The target is outer dynein arm docking complex subunit 4, from Euteleostomi, or possibly one domain of it.

Target sequence: MSDPEGETLRSTFPSYMAEGERLYLCGEFSKAAQSFSNALYLQDGDKNCLVARSKCFLKMGDLERSLKDAEASLQSDPAFCKVIA

Starting minibinder sequence: DDSLERRRDRIKADLTSLMRRAPRPIARHLEAADPDDPDRSIALRRIAARAAAFVERWYAVLGDPDRDPADLLRQLRSIAREMIELYLDYISQ

Structure prediction before any mutation:
């Protein structure tokens, strides 16, 4: 069955998130970070994706990128953004 | 062209910015929180207290005049890692 869900899954935000998560569980942190980066290109500033990529960078020892993604995920949280403003 | 020293300075600056900035939104959220939402208020208080403890450790380490510079950066990175883990755990609820 060639439905739109199958086609959209190949290059959609959920498909990149799922692939990134799978790669993370496999210990392929650099590739997982790239998959999460692809997801962020589709949905800029997604909190869950920024958290996932921050974890990848943390595992890689890249504290600079991990910190930036963690900070960005806090700023993307609507509750945190309204409190800061 | 001291790329190692420049990287160390940037890491220290980024960590200092995180350690200074991150507790504020949580503290302000607690200040604005209504007692009618106790679960969220309890979670935020726990995170704020742990973040404050990391900030205290940060300035205690930074204020030690006898600390070896390489060990100083290692300890600052360790504290920052713990802060990142704290926020990721909170956000990942």
């Amino acid at each position: 069955m060639s439905d739109p869900e199958g086609e959209t899954l190949r290059s959609t935000f959920p498909s990149y998130m799922a692939e990134g998560e799978r790669l993370y569980l496999c210990g392929e942190f650099s590739k997982a970070a790239q998959s999460f980066s692809n997801a962020l290109y589709l949905q800029d500033g997604d909190k869950n994706c920024l958290v996932a990529r921050s974890k990848c960078f943390l595992k890689m020892g890249d504290l600079e990128r991990s910190l930036k993604d963690a900070e960005a995920s806090l700023q993307s949280d609507p509750a945190f953004c309204k409190v800061i403003a | 062209d001291d790329s190692l020293e420049r990287r160390r300075d940037r890491i220290k600056a980024d960590l200092t910015s995180l350690m200074r900035r991150a507790p504020r939104p949580i503290a302000r959220h607690l200040e604005a929180a209504d007692p009618d939402d106790p679960d969220r208020s309890i979670a935020l208080r726990r995170i704020a207290a742990r973040a404050a403890a990391f900030v205290e450790r940060w300035y205690a380490v930074l204020g030690d005049p006898d600390r070896d510079p390489a060990d100083l950066l290692r300890q600052l990175r360790s504290i920052a890692r713990e802060m990142i883990e704290l926020y990721l755990d909170y956000i990942s609820q």

All structures and binding effects described here are computational predictions, and none is an experimental measurement.

The first step makes two edits in the binder's third helix: arginine 81 to glutamate and isoleucine 84 to phenylalanine. Arg81 lies against the target's Leu58 and Leu63 and hydrogen-bonds to the Leu58 backbone, while Ile84 touches Leu58 and Leu67. Judged against the parent, here the starting design, the variant's predicted hold on the target is looser. It has no reliable docked position, and the edits are dropped. Glutamate cannot donate arginine's hydrogen bond, and phenylalanine may crowd the leucines; either could be responsible.

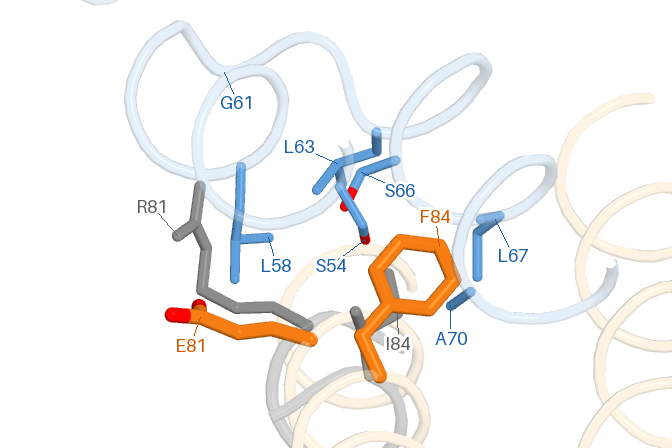
Arginine 81 to glutamate and isoleucine 84 to phenylalanine, overlaid on the parent's pose, with old side chains gray, new ones orange and target residues, including Leu58, Leu63 and Leu67, blue. The close-ups each come from a single predicted structure, whose polar contacts are dashed; some don't hold up in repeat predictions, and the text doesn't count them.

The next step changes isoleucine 11 to phenylalanine and arginine 81 to tyrosine. Ile11, in the first helix, rests on the target's Glu64, and Arg81 covers its Leu58 and Leu63. Swapping in this pair is expected to leave a weaker binder, so the parent stays. The variant's placement is uncertain, but two stiff rings may fit poorly where the smaller isoleucine and flexible arginine sat.

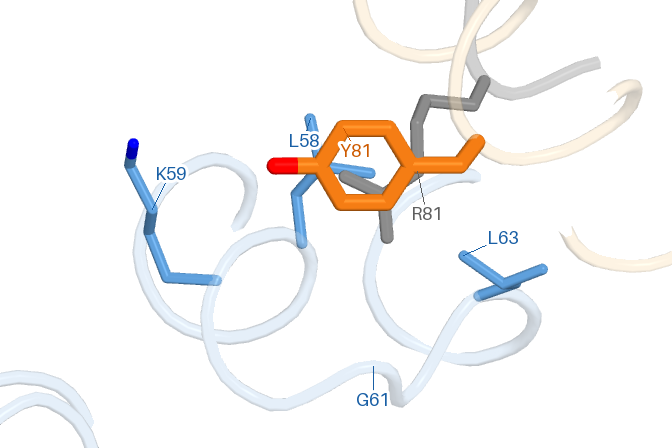
Arginine 81 to tyrosine, beside the target's Leu58, Gly61 and Leu63.

Arginine 7 to serine is then paired with leucine 88 to glutamine. Arg7 only grazes the target's Glu64, whereas Leu88, in the third helix, meets its Val51, Ser54 and Lys55. Per the model, binding moves downward, and neither edit is kept. No dependable complex emerges. Glutamine is the likelier cause, since burying an amide costs hydrogen bonds to water.

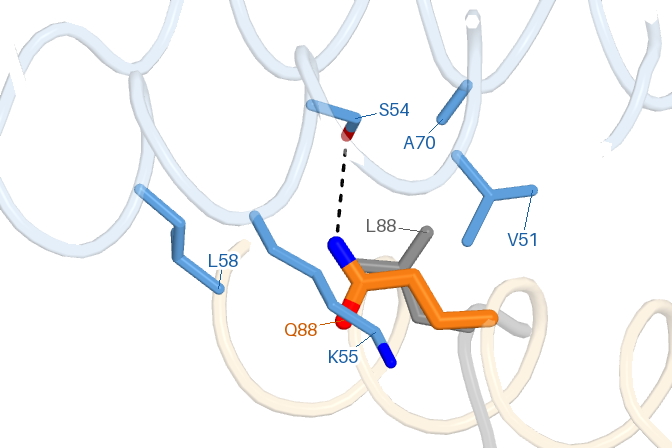
Leucine 88 to glutamine, near the target's Val51, Ser54 and Lys55.

In the first helix, proline 25 to tryptophan comes with histidine 29 to methionine. Pro25 touches the target's Phe80, and His29 brushes its Ala79. The predicted hold is neither firmer nor looser than the parent's, and the parent is retained. Trp25 hardly reaches Phe80 and Met29 finds no lasting partner, although the binder's Arg24 gains contact with the target's Val83. The large indole apparently adds little useful packing.

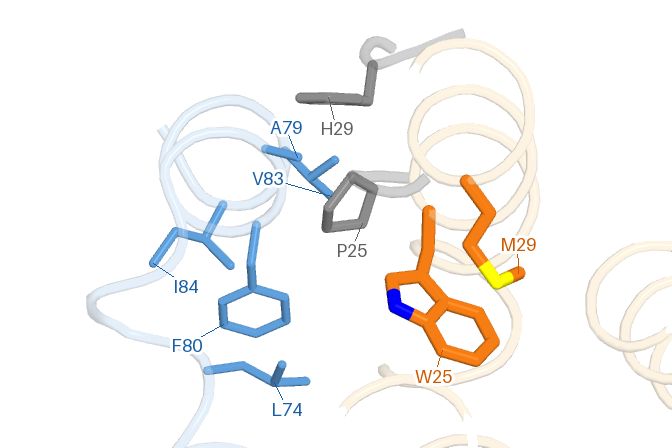
Proline 25 to tryptophan and histidine 29 to methionine, near the target's Ala79, Phe80 and Val83.

Three edits to the same helix follow: aspartate 14 to alanine, serine 17 to glycine and leucine 18 to phenylalanine. Asp14 forms a salt bridge with the target's Lys68 but sits near its like-charged Glu64. Ser17 has no regular partner, and Leu18 touches the target's Leu67. The swap is predicted to give a stronger binder, which becomes the parent. Phe18 spans the target's Leu67 and Glu71, Ala14 lightly touches Glu64 and Leu67, and Gly17 stays out of contact. Broader packing and relief of charge repulsion may both contribute.

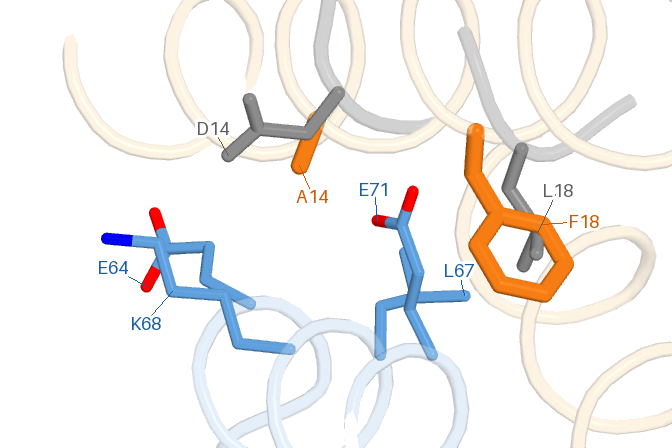
Leucine 18 to phenylalanine and aspartate 14 to alanine, facing the target's Glu64, Leu67, Lys68 and Glu71.

The next step combines arginine 21 to lysine, isoleucine 84 to asparagine and glutamate 85 to tyrosine. On the target, Arg21 pairs with Glu71, Ile84 nestles among Leu58, Leu63, Ser66 and Leu67, and Glu85 skims Leu58. Modelled binding falls sharply relative to the parent, and the edits are discarded. The variant cannot be placed with confidence. Polar asparagine among the leucines is a plausible cause, though it is not tested alone.

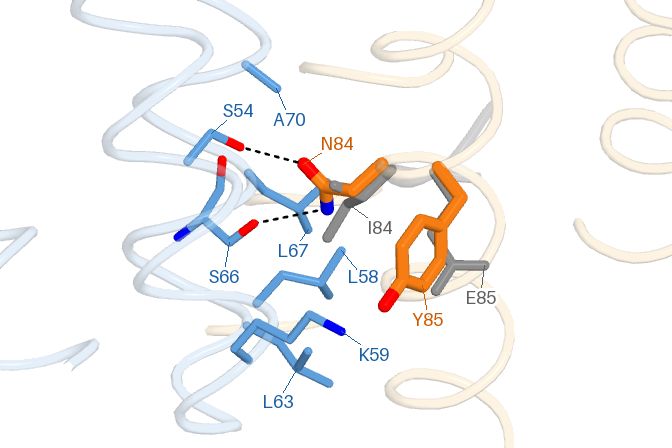
Isoleucine 84 to asparagine and glutamate 85 to tyrosine, near the target's Leu58, Leu63 and Leu67.

Tyrosine 87 to arginine is a single edit in the third helix, where the ring lies on the target's Leu74. Against the parent, the computed hold is far looser, so tyrosine stays. No convincing binding arrangement remains. Leu74 probably needs a broad, nonpolar face over it, which a charged, flexible chain supplies poorly.

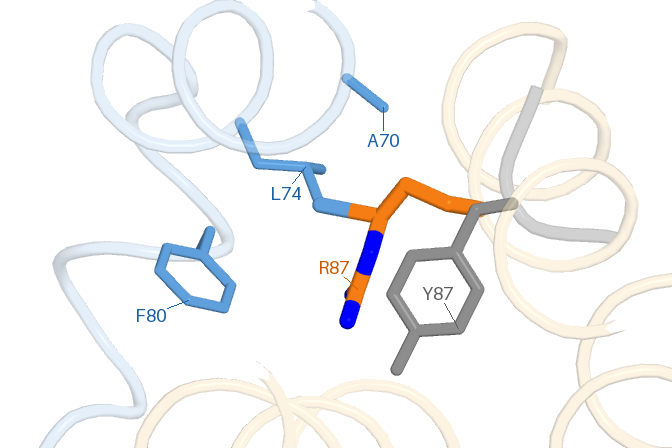
Tyrosine 87 to arginine, beside the target's Ala70, Leu74 and Phe80.

Phenylalanine 18 to threonine is tried with arginine 77 to tryptophan. Phe18 covers the target's Leu67 and Glu71; Arg77, in the third helix, touches its Leu63 and hydrogen-bonds to its Gly61 backbone. These edits are expected to leave a much weaker binder and are not carried forward. The docking is unresolved. Threonine is probably too small to cover Leu67, and tryptophan may be unable to reproduce arginine's bond.

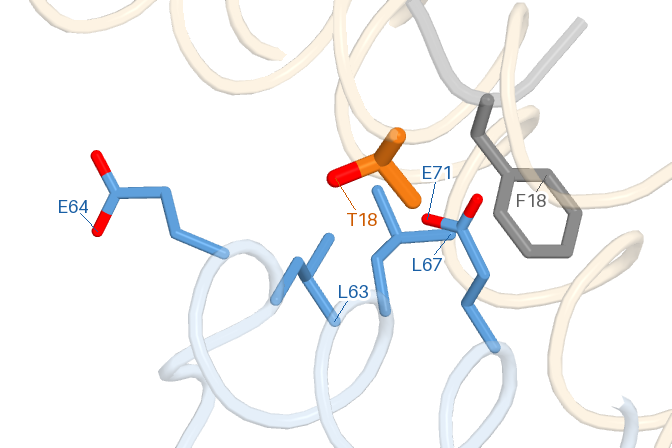
Phenylalanine 18 to threonine, overlaid on the parent's pose near the target's Leu67 and Glu71.

The following step changes only phenylalanine 18 to leucine, restoring the starting residue opposite the target's Leu67 and Glu71. Per the model, binding moves downward, and phenylalanine is kept. Leu18 still touches Leu67 but no longer Glu71, and the binder's Ile26 loses the target's Phe80. This isolates a benefit of Phe18, most likely its wider reach, and suggests that it contributed to the earlier three-edit gain.

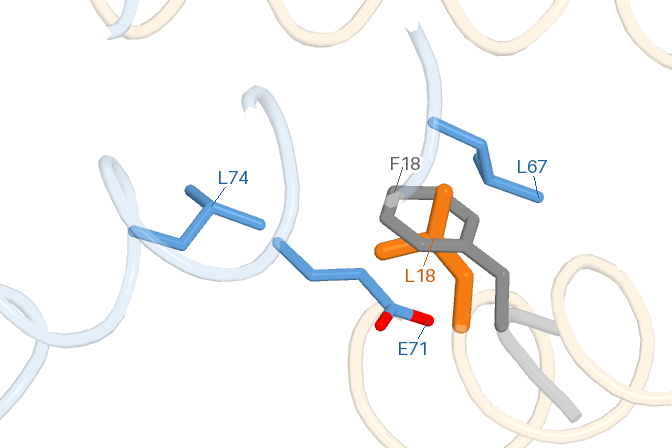
Phenylalanine 18 to leucine, opposite the target's Leu67, Glu71 and Leu74.

Arginine 7 to lysine now accompanies tyrosine 87 to arginine. Arg7 is at the fringe of the target's Glu64, and Tyr87 is on its Leu74. The predicted hold is far looser than the parent's, and both edits are dropped. Again no trustworthy complex forms. Arg87 alone produced a large loss, so little can be learned about Lys7.

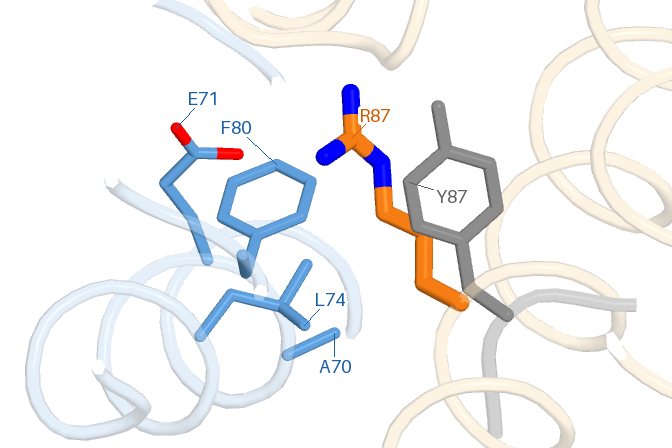
Tyrosine 87 to arginine, near the target's Ala70, Glu71 and Leu74.

Leucine 88 to phenylalanine alters a residue that, in this parent, contacts the target's Val51, Ser54 and Ala70. The swap is expected to make a stronger binder, and the variant becomes the parent. Phe88 lies across the target's Ser54, Lys55 and Leu58. The binder's Tyr87 gains the target's Ala70 and a hydrogen bond to Ser73, while its Ile91 loses Lys47 and Leu74. The larger ring seems to fill this surface better and reseat its neighbors.

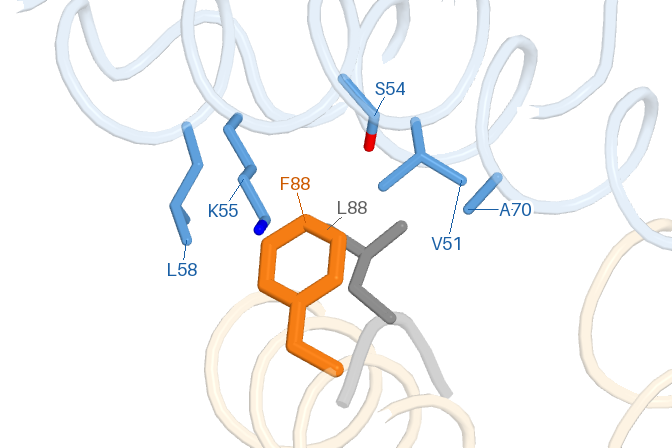
Leucine 88 to phenylalanine, against the target's Ser54, Lys55 and Leu58.

Next come glycine 17 to alanine and arginine 21 to glutamine, in the first helix. Gly17 just reaches the target's Glu71, while Arg21 both leans on it and forms a salt bridge. Modelled binding moves neither up nor down, and the parent stands. Ala17 remains marginal, and Gln21 keeps the packing without the charge pair. The salt bridge thus appears dispensable, unless helix-favoring alanine offsets its loss.

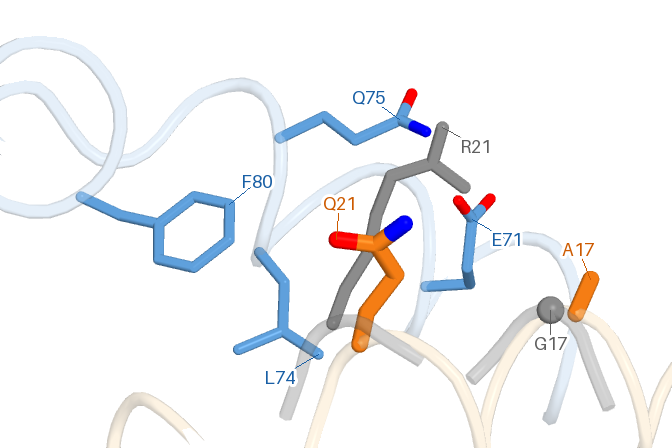
Arginine 21 to glutamine and glycine 17 to alanine, near the target's Glu71 and Gln75.

Proline 25 to phenylalanine is combined with isoleucine 91 to leucine. Pro25 touches the target's Phe80, and Ile91, late in the third helix, touches its Val51. Judged against the parent, the predicted hold is firmer, and both edits are adopted. Phe25 reaches the target's Leu74, Asp77, Ala79 and Phe80, while Leu91 simply keeps Val51. The wider contact points toward Phe25, though the edits are not separated. Size alone seems insufficient, since the earlier tryptophan barely engaged this patch.

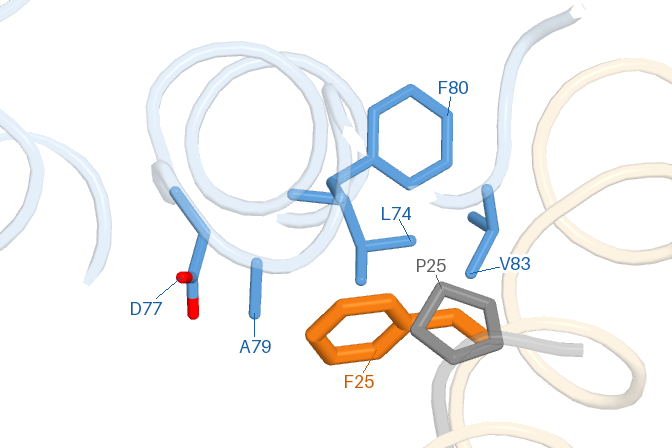
Proline 25 to phenylalanine, among the target's Leu74, Asp77, Ala79 and Phe80.

The next step makes the edits arginine 81 to serine and phenylalanine 88 to histidine. Arg81 covers the target's Leu58 and Leu63, and Phe88 now spans its Val51, Ser54, Lys55 and Leu58. The pair is predicted to leave a much weaker binder and is set aside. Ser81 scarcely reaches the leucines; His88 hydrogen-bonds to Ser54 but loses Val51 and Leu58. One polar bond apparently cannot repay so much lost nonpolar contact.

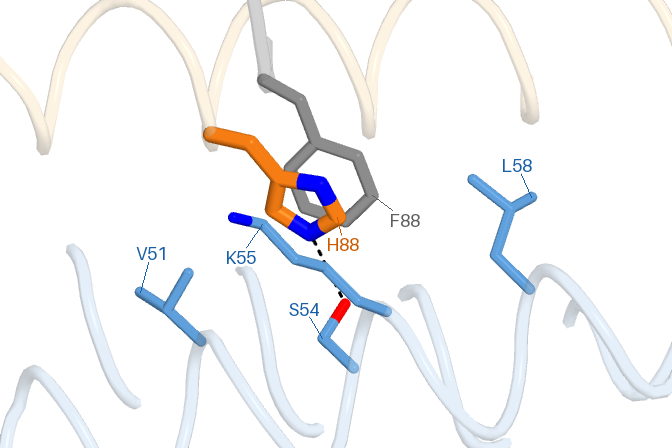
Phenylalanine 88 to histidine, beside the target's Val51, Ser54, Lys55 and Leu58.

Arginine 21 to serine is paired with isoleucine 84 to valine. Arg21 contacts the target's Phe80 and bridges to its Glu71, while Ile84 touches Leu58, Ser66 and Leu67. Computed binding moves downward, so the parent is unchanged. Of those partners, Ser21 keeps only Phe80 and Val84 only Leu67. Both shorter side chains probably leave gaps.

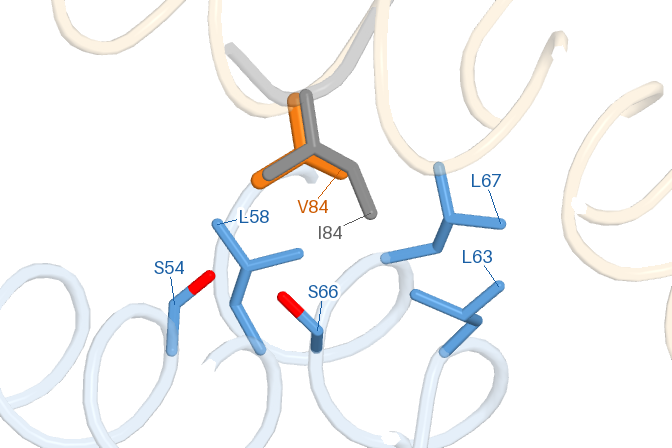
Isoleucine 84 to valine, facing the target's Leu58, Ser66 and Leu67.

Leucine 15 to methionine comes with arginine 67 to leucine. Leu15, in the first helix, touches the target's Leu67; the binder's own Arg67 sits in a loop without steady target contact. The predicted hold is firmer, and this variant becomes the parent. Met15 keeps the same partner, and the loop leucine gains none. The binder's Arg10 and Ala14 settle against the target's Glu64, while its Arg21 salt bridge and Ala80 contacts disappear. These shifts do not clearly explain the gain.

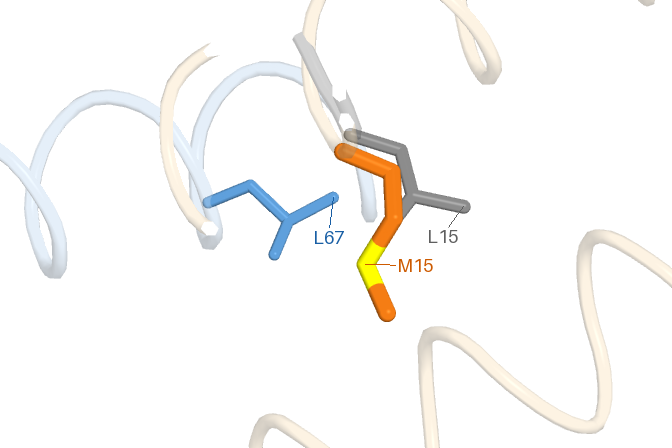
Leucine 15 to methionine, next to the target's Leu67.

Alanine 14 to glutamate is then tried with leucine 91 to phenylalanine. Ala14 fits against the target's Glu64 and Leu67, and Leu91 against its Val51. The swap is expected to leave a far weaker binder and is rejected. Phe91 adds the target's Lys47 and Asn48, but Glu14 brings negative charge close to Glu64, and the binder's Arg77 loses its bonds to Glu64 and Gly61. Repulsion is the likely problem, echoing Asp14, although Phe91 may share the responsibility.

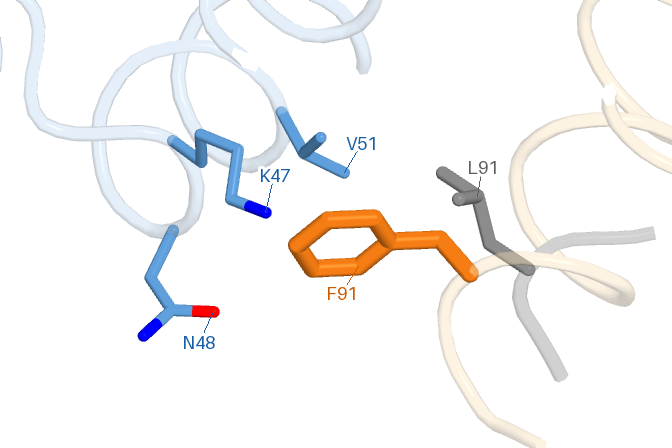
Leucine 91 to phenylalanine, near the target's Lys47, Asn48 and Val51.

Aspartate 37 to glutamate, in a loop, is combined with isoleucine 42 to arginine, in the second helix. Neither original residue maintains contact with the target. Per the model, binding moves neither up nor down, and the parent stays. The binder's Arg21 regains its salt bridge to the target's Glu71, but the new residues also lie off the interface, which probably explains their lack of effect.

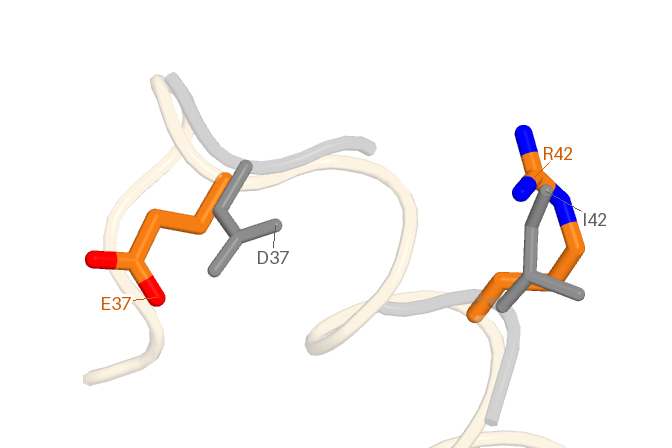
Aspartate 37 to glutamate and isoleucine 42 to arginine, with no target residue near enough to draw.

Isoleucine 84 to leucine changes the branching of a residue set among the target's Leu58, Leu63 and Leu67. The predicted hold is neither firmer nor looser than the parent's, so isoleucine remains. Leu84 keeps Leu58 and Leu67 and trades Leu63 for Ser66. The site seems to accept either shape at this size and hydrophobicity.

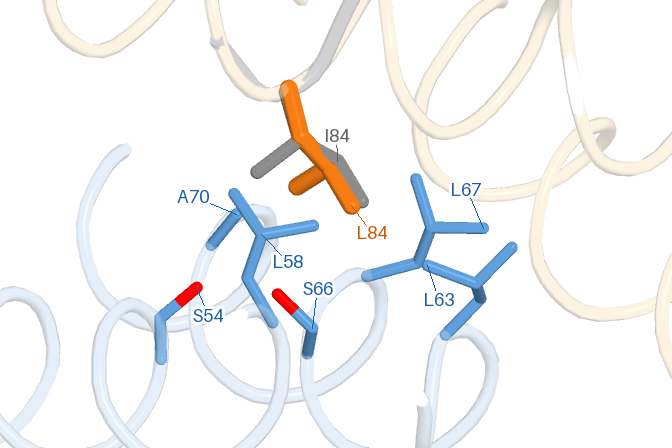
Isoleucine 84 to leucine, among the target's Leu58, Leu63, Ser66 and Leu67.

The best design overall is therefore the parent established by the Met15 step. It carries Ala14, Met15, Gly17, Phe18, Phe25, Leu67, Phe88 and Leu91, has a confidently modelled interface, and is predicted to bind far better than the start.

Final sequence: DDSLERRRDRIKAAMTGFMRRAPRFIARHLEAADPDDPDRSIALRRIAARAAAFVERWYAVLGDPDLDPADLLRQLRSIAREMIELYFDYLSQ

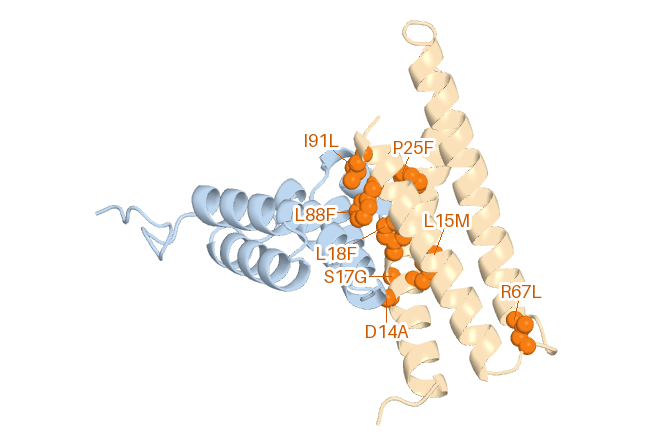
The final complex, with the target pale blue, the binder pale orange and side chains that differ from the start as orange spheres.

The predictions favor a binder whose first and third helices cover the target's nonpolar surface, from Val51 through Leu58, Leu63, Leu67 and Leu74 to Phe80. Single edits give the clearest support to aromatic rings at three binder positions: Phe18 over the target's Leu67 and Glu71, Tyr87 over Ala70 and Leu74, and Phe88 over Val51, Ser54, Lys55 and Leu58. Position 84 suits isoleucine or leucine. With less certainty, the predictions favor small, uncharged Ala14, Phe25 against the target's Phe80, aliphatic side chains at 15 and 91, and long arginines at 77 and 81 across the target's Leu63. They disfavor an acid at 14 beside the target's Glu64, arginine at 87, and shorter or more polar replacements at 18, 81, 84 and 88.